User: The target is the host-nuclease inhibitor protein Gam from Zhihengliuella.

Target sequence: MTENQNLDPETFDLDDWLIDAALPEESVDVYKRADVISELSELKRRIEELQDAGNTGEQTAGEKSERSKLEARYTDLLNTFGNSRLTVYVSAIPGEHRKSLLDAHNARVESGEIPKEQDGLEFGWLILSESIVGVKKGDGDRRPVRWTVAQVKKLKEKVGEVQLLELTKAQRIAQNAIPEVDADFLLTASGTNSHGTEA

Starting binder: MEEERLEEFVKDFRRESKEVLERYEKALKKLEKKIDKSGGDDEEFREAREEVKEDLKRETQISDKEDEFLSSMLAEYLQ

Modelled complex:
């Protein structure tokens, strides 16, 4: 005896089913006020020098006041730096989508729309643009984003090449987490991996 | 300082790219070995080999383009 389950009047909605789909992701904190890092480092060095003098016994009231002023400045700049944080979420791109992006990009290079001397540079921008899927400001809620190539280029202009390349690294880590190639897996799944099992 | 960090990052990125391509090349070698042992008769091995060949070709192109991107970022930073 079987229960008849053909009564679902609703068609399968792929978009609804995919709403929670997850590809490997990485996150990167990006700071729009990284310009203050050198001053933070110098302040820390000077505060430590004044602490060392205090630990050896003889520190004037003026030196204690100077240390307090430096510590206040340091705290203020730490808050400025910390408040400048944006968490950026970077996702792997599915293999068929990556192939489609590569094919479309190569066509634009071949047609001359993308100059040959900008081939890899523009492809790198394209991959980052397609990979950035969300942001979070501070401890707030994650928001989905789709940044254009122009927006990612603007980000680089404002936060610099080093922070941009952290996003590129994150994309690579996420992309490498997708299982793509494993000859032993492919052969085992097919049931024909006699060499791997015999050895 | 930022220059040294960026150069080391690019070096590591390139090393990781090479390792990915080597995994595809190893997979291809294993499949070719299996095909040779079967006398070329196993269509599933041949189909898997062609799929790995196409994947390797694409990943090689992507690796080359990523290298160009990284080189451009490094060159722009140093200027």
């Amino acid at each position: 005896m079987t229960e008849n389950q053909n009564l679902d009047p609703e068609t399968f909605d792929l978009d609804d089913w995919l709403i929670d789909a997850a590809l490997p992701e990485e996150s990167v904190d990006v700071y729009k006020r990284a310009d203050v890092i050198s001053e933070l480092s110098e302040l820390k060095r000077r505060i430590e020098e004044l602490q060392d003098a205090g630990n050896t016994g003889e520190q004037t009231a003026g030196e204690k006041s100077e240390r307090s002023k430096l510590e206040a400045r340091y705290t203020d700049l730490l808050n400025t730096f910390g408040n400048s944080r944006l968490t950026v979420y970077v996702s792997a791109i599915p293999g068929e989508h990556r192939k489609s992006l590569l094919d479309a990009h190569n066509a634009r290079v071949e047609s001359g729309e993308i100059p040959k001397e900008q081939d890899g540079l523009e492809f790198g921008w394209l991959i980052l643009s397609e990979s950035i899927v969300g942001v979070k400001k501070g401890d707030g809620d994650r928001r989905p984003v789709r940044w254009t190539v122009a927006q990612v280029k603007k980000l680089k202009e404002k936060v610099g090449e080093v922070q941009l390349l952290e996003l590129t690294k994150a994309q690579r880590i996420a992309q490498n987490a997708i299982p793509e190639v494993d000859a032993d897996f492919l052969l085992t799944a097919s049931g024909t991996n006699s060499h791997g099992t015999e050895a | 300082m930022e220059e040294e960090r960026l150069e080391e990052f690019v070096k590591d990125f390139r090393r990781e790219s090479k390792e990915v391509l080597e995994r595809y090349e190893k997979a291809l070698k294993k499949l070719e070995k299996k095909i040779d042992k079967s006398g070329g008769d196993d269509e599933e091995f041949r189909e898997a080999r062609e799929e790995v060949k196409e994947d390797l070709k694409r990943e090689t192109q992507i690796s080359d383009k990523e290298d160009e991107f990284l080189s451009s970022m490094l060159a722009e930073y140093l200027q």

Reply: Every structure and binding outcome here is predicted by computation, and none is measured.

User: The first step is Phe9Asp+Lys65Ile+Leu70Met. What happens?

Reply: Binder Phe9 rests on target Leu165 and Lys169, and Leu70 grazes Leu165 and Thr168. Lys65 lies along target Leu102, His105, Gly120 and Phe123, hydrogen-bonding to Asn106 and pairing with Asp119. The result is a large predicted loss. The binder adopts another pose, with Ile65 against target Gly124 and Leu128, and no single edit can be blamed.

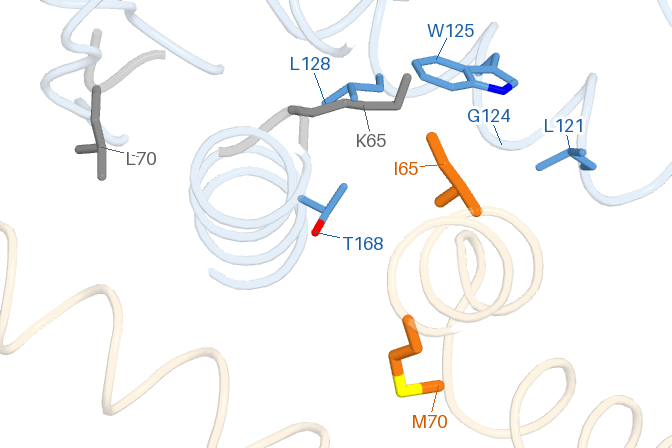
Lys65Ile and Leu70Met near target Gly124, Leu128 and Thr168, with the old binder overlaid on the new pose, old side chains gray, new ones orange and target residues blue. Dashes in these pictures mark polar contacts in a single prediction; some don't hold up in repeat predictions, and the text doesn't count them.

User: What about Gln61Glu?

Reply: Gln61 touches target Leu102 and hydrogen-bonds to Asn106. The prediction is essentially unchanged. Glutamate, similar in shape, keeps both interactions.

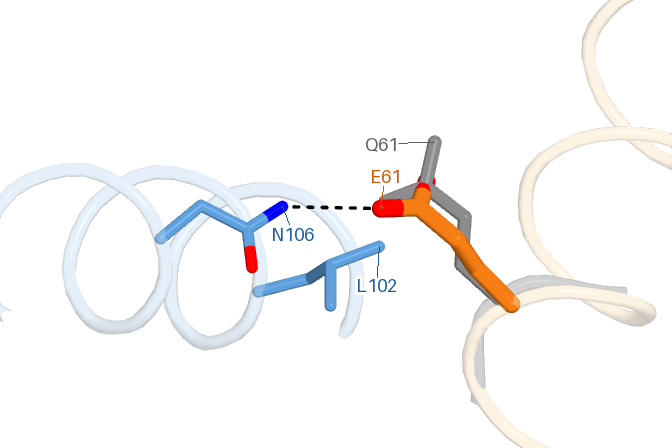
Gln61Glu beside target Leu102 and Asn106.

User: And Phe9Asp+Lys34Ser+Phe45Ser?

Reply: Phe9 covers target Leu165 and Lys169, while Lys34 and Phe45 meet target Leu187. This is a predicted loss. Asp9 pairs with Lys169 but sits near the target's negative Glu166, and neither serine holds a contact. Lost nonpolar packing may contribute at either site.

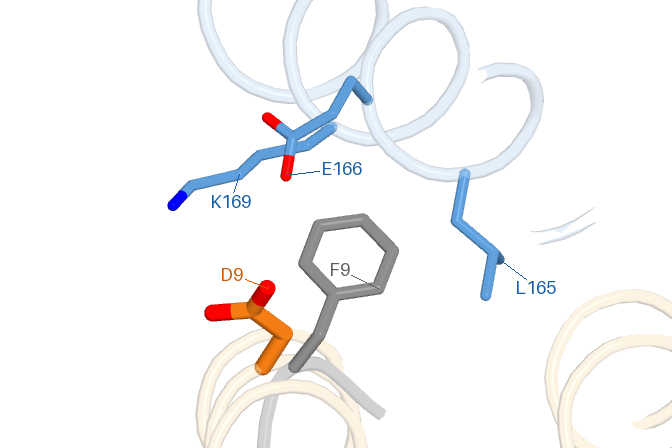
Phe9Asp with target Leu165, Glu166 and Lys169.

User: How does Leu31Asp fare?

Reply: Leu31 leans on target Leu187. Replacing it brings a predicted loss. Asp31 still reaches Leu187, but binder Lys34 no longer does. A carboxylate is probably a poor partner for that greasy side chain.

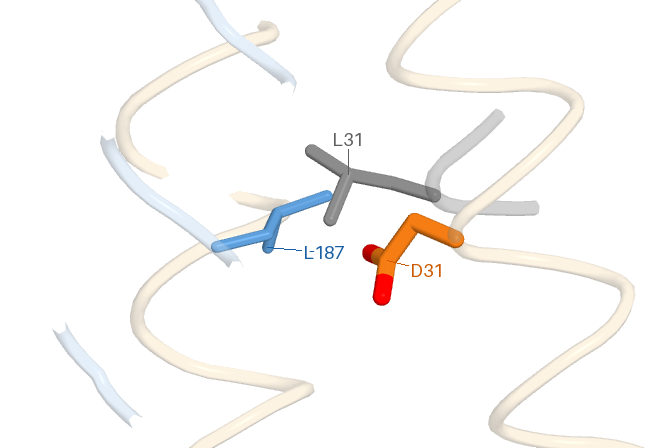
Leu31Asp beside target Leu187.

User: What does Lys65Thr do?

Reply: Lys65 runs past target Leu102 and Phe123 and bonds with Asn106 and Asp119. The predicted loss is large, and the binder cannot be placed reliably. Short, branched threonine probably cannot span the surface that lysine covers.

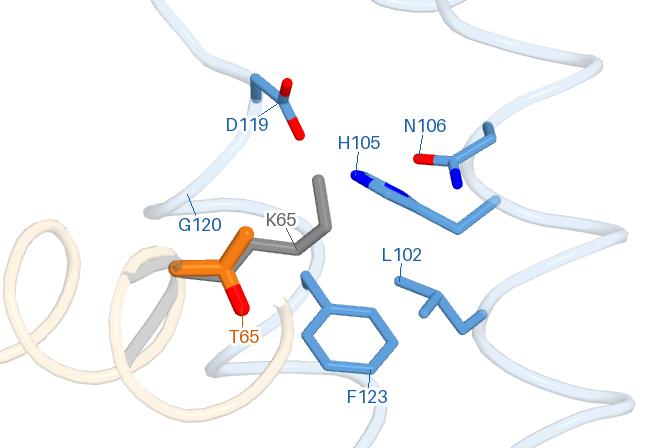
Lys65Thr with target Leu102, His105, Asn106, Asp119 and Phe123.

User: And Ser71Asp?

Reply: Ser71 has no lasting contact with the target. Predicted binding stays level. Asp71 also stays clear, which likely explains the tolerance.

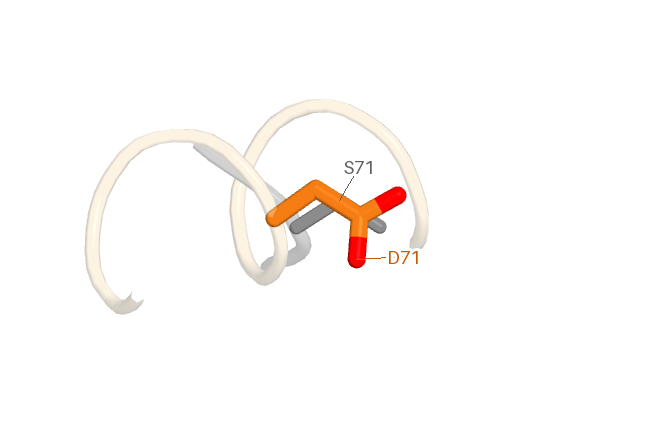
Ser71Asp, with no target residue near enough to show.

User: Next is Ala27Met+Glu59Arg+Phe69His.

Reply: Ala27 touches target Ala183, Glu59 pairs with Arg98, and Phe69 sits against Leu121, Gly124 and Trp125. Together the edits give a predicted loss. Met27 and His69 keep those neighbours, and His69 adds a hydrogen bond to the Leu121 backbone, but Arg59 loses the salt bridge. Either the charge reversal or a more polar ring on a hydrophobic patch could be responsible.

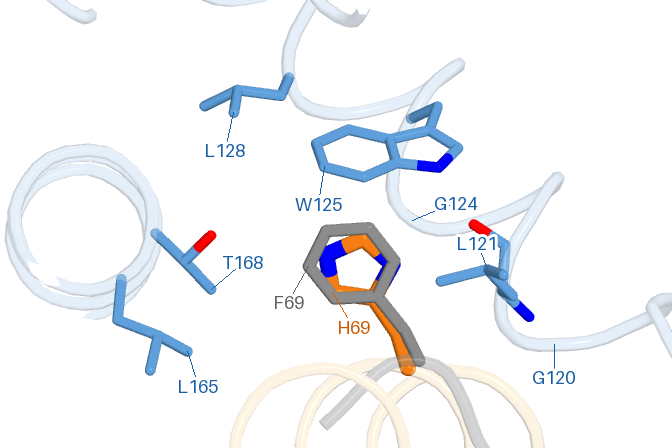
Phe69His with target Leu121, Gly124 and Trp125.

User: What comes of Arg5Lys+Phe9Gln+Ala27Asp?

Reply: Arg5 pairs with target Glu166, Phe9 covers Leu165 and Lys169, and Ala27 meets Ala183. There is no clear predicted change. Lys5 moves to target Val162, and Asp27 lies near the like-charged Asp182. Gln9 retains Leu165 and hydrogen-bonds to Glu166 and the Val162 backbone, perhaps compensating for the missing ring.

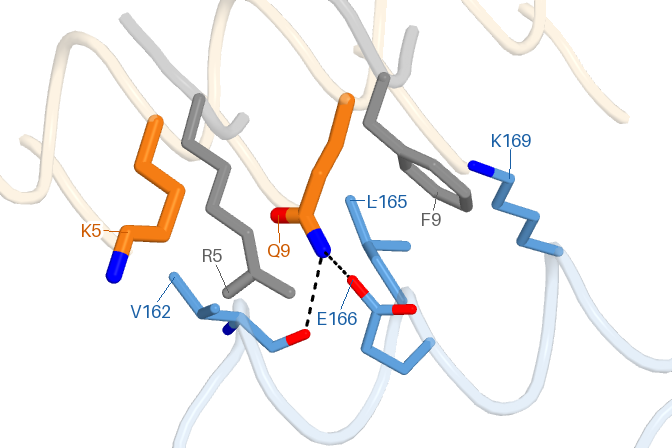
Phe9Gln and Arg5Lys near target Val162, Leu165 and Glu166.

User: And Phe9Tyr+Glu16Ala+Glu44Gln?

Reply: Phe9 lies on target Leu165 and Lys169, while Glu16 only brushes Arg172 and Glu44 brushes Ser190. The prediction holds steady. Tyr9 keeps the ring's contacts and adds Glu166, Ala16 settles against Arg172, and Gln44 remains peripheral.

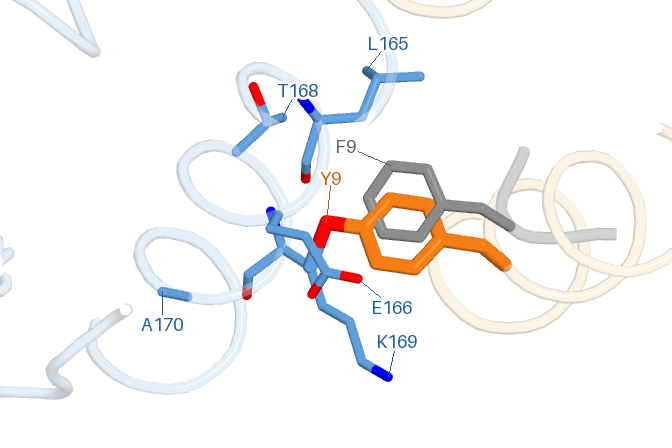
Phe9Tyr with target Leu165, Glu166 and Lys169.

User: What about Arg5Ala?

Reply: Arg5 forms a salt bridge with target Glu166. The edit makes no real predicted difference. Ala5 loses the contact, so this bridge seems dispensable.

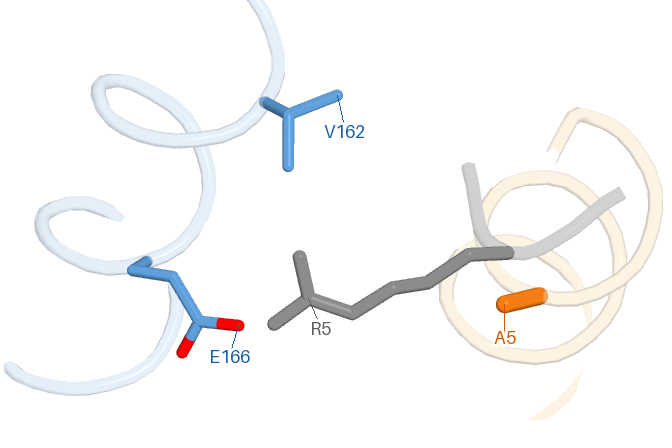
Arg5Ala near target Val162 and Glu166.

User: How about Lys30Ala+Lys37Ser+Met73Leu?

Reply: Lys30 touches target Ala183 and pairs with Asp184, Lys37 has no stable partner, and Met73 meets Trp125, Lys156 and Leu165. Predicted binding is about the same. Ala30 shifts to target Leu187, and Leu73 keeps Trp125 and Leu165, apparently enough nonpolar contact.

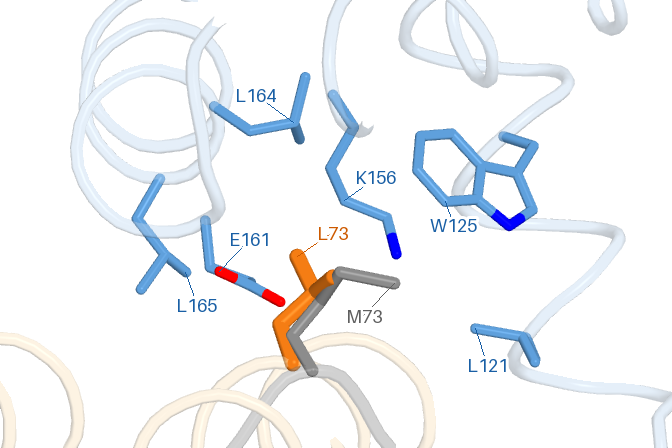
Met73Leu with target Trp125, Lys156 and Leu165.

User: And Phe13Ile+Lys30Tyr+Glu66Met?

Reply: Phe13 rests on target Thr168 and Arg172, Lys30 meets Ala183 and pairs with Asp184, and Glu66 pairs with Arg172. This step yields a predicted gain, and all three edits enter the parent sequence, the design that subsequent steps modify. Ile13 contacts target Thr168 and Lys169, Tyr30 lies on Leu187, and Met66 skims Thr168 and Arg172. Nonpolar fit may outweigh the lost salt bridges, though the credit cannot be divided.

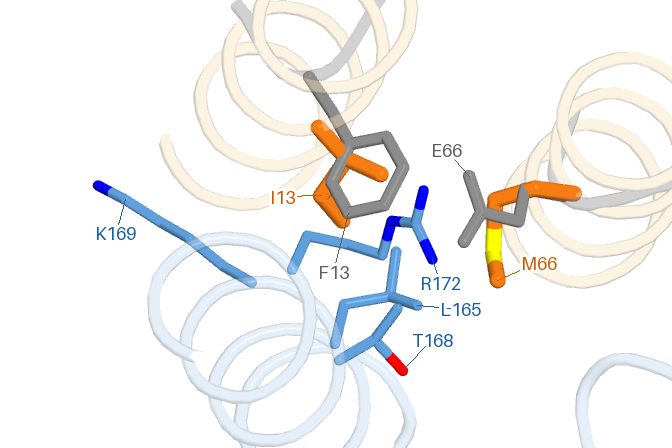
Phe13Ile and Glu66Met near target Thr168, Lys169 and Arg172.

User: What follows from Arg5Met+Tyr24Phe+Met73Phe?

Reply: In the new parent sequence, Arg5 contacts target Val162 and Glu166, Tyr24 touches Val181, and Met73 meets Trp125 and Leu165. A large predicted loss follows. Met5 hardly reaches the target, and Phe24 keeps Val181. Phe73 spreads onto target Glu161 and Leu164, while binder Leu70 and Tyr77 lose contacts. Crowding by the ring is plausible but not isolated.

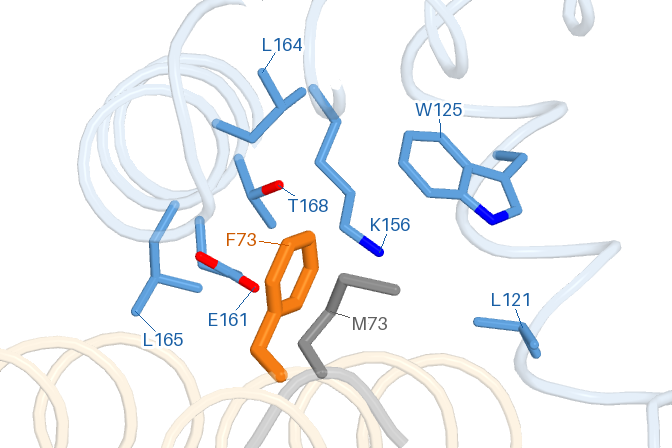
Met73Phe with target Trp125, Glu161, Leu164 and Leu165.

User: And Arg23Phe?

Reply: Arg23 lightly touches target Asn176 and Val181. The edit is a predicted loss. Phe23 finds target Leu186, but binder Tyr24 leaves Val181 and Leu70 leaves Leu165. The ring may pull the binder out of its fit.

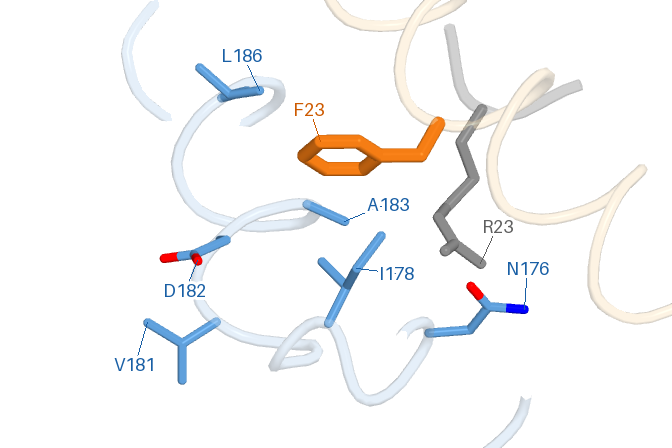
Arg23Phe near target Asn176, Val181 and Leu186.

User: What does Phe9Leu do?

Reply: Phe9 now sits among target Val162, Leu165, Glu166 and Lys169. Here the outcome is a predicted gain, so Leu9 joins the parent sequence. It has the same neighbours, leaving the gain unexplained by contacts, though a smaller hydrophobic side chain may fit more comfortably.

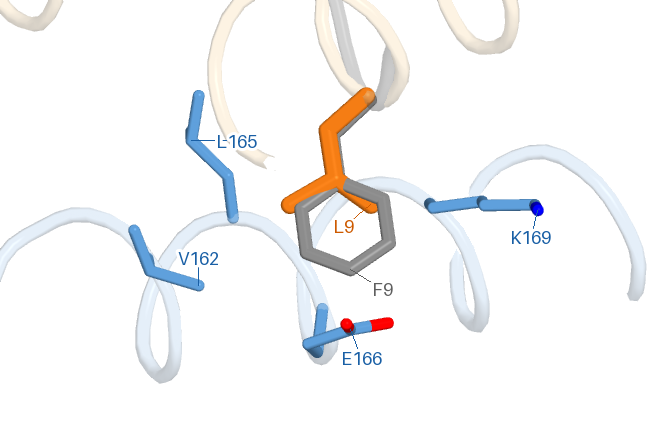
Phe9Leu among target Val162, Leu165, Glu166 and Lys169.

User: And Ala27Phe?

Reply: Ala27 just grazes target Val181 and Leu186. The prediction hardly moves. Phe27 finds no lasting partner, and binder Tyr30 slips off target Leu187 at no evident cost.

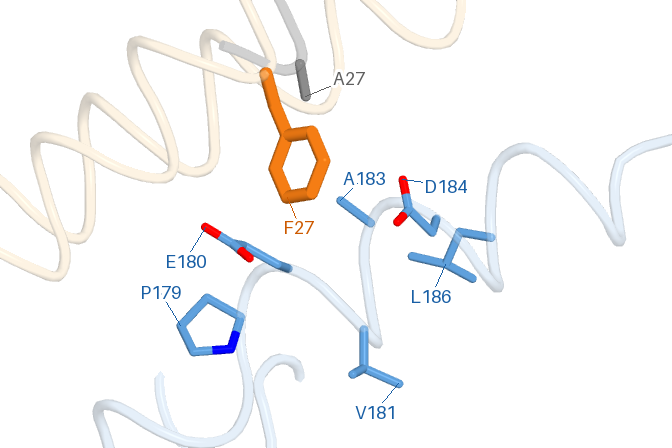
Ala27Phe near target Val181, Ala183 and Leu186.

User: What about Arg58Gln+Lys65Phe+Glu76Asp?

Reply: Arg58 lies against target Lys99 and Leu102, Lys65 stretches from Leu102 and Phe123 to Asn106 and Asp119, and Glu76 pairs with Lys156. The step is neutral in the prediction. Gln58 and Asp76 keep those partners. Phe65 gives up lysine's polar bonds but covers much the same surface, suggesting that reach and coverage matter more than charge.

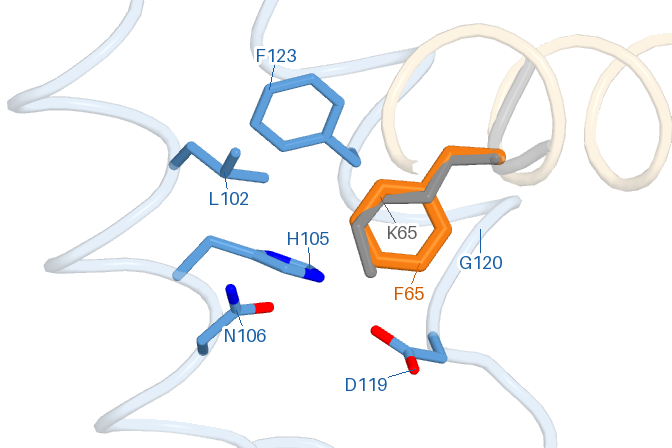
Lys65Phe with target Leu102, His105, Asp119 and Phe123.

User: And Glu59Thr+Phe69Val+Met73Phe?

Reply: Glu59 pairs with target Arg98, Phe69 covers Leu121, Gly124, Trp125 and Leu165, and Met73 shares Trp125 and Leu165. The combination produces a predicted loss. Thr59 loses the bridge and Val69 retains only Leu121. Phe73 spreads more widely, yet apparently cannot make up for them, and may itself be too bulky.

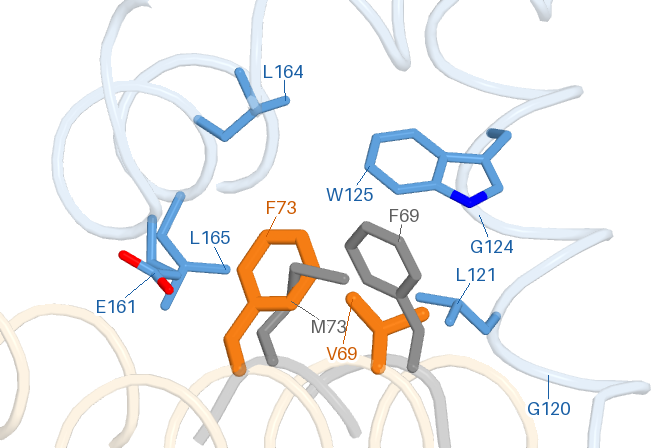
Met73Phe and Phe69Val near target Leu121, Trp125 and Leu165.

User: Which design is best overall, and what does this target want?

Reply: The best predicted binder carries Phe9Leu+Phe13Ile+Lys30Tyr+Glu66Met, and its interface is modelled with confidence.

Final sequence: MEEERLEELVKDIRRESKEVLERYEKALKYLEKKIDKSGGDDEEFREAREEVKEDLKRETQISDKMDEFLSSMLAEYLQ

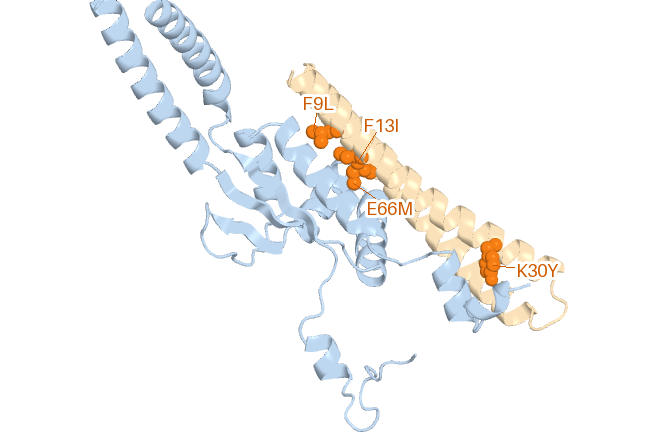
The whole final complex, with the target pale blue, the binder pale orange and side chains that differ from the start as orange spheres.

On the binder's first helix, the predictions favor leucine over phenylalanine at position 9, against target Val162, Leu165 and Lys169. They also favor Ile13, Tyr30 and second-helix Met66 as a set, meeting target Thr168, Lys169 and Leu187. Binder position 23 does better with arginine, which ends up hydrogen-bonding to target Asn176, than with phenylalanine. Position 31 prefers leucine to aspartate.

On the second helix, they favor a long or broad side chain at position 65, lysine or possibly phenylalanine, across target Leu102, His105 and Phe123. They also support keeping Glu59 opposite target Arg98, Phe69 on Leu121 and Trp125, and methionine or leucine at 73, though that evidence comes from combined edits. Binder positions 5, 27, 61 and 71 tolerate some change.

The clearest thing to avoid is threonine at 65. Isoleucine there, aspartate at 9 and phenylalanine at 73 are also suspect, since they appear only in combinations with a predicted loss.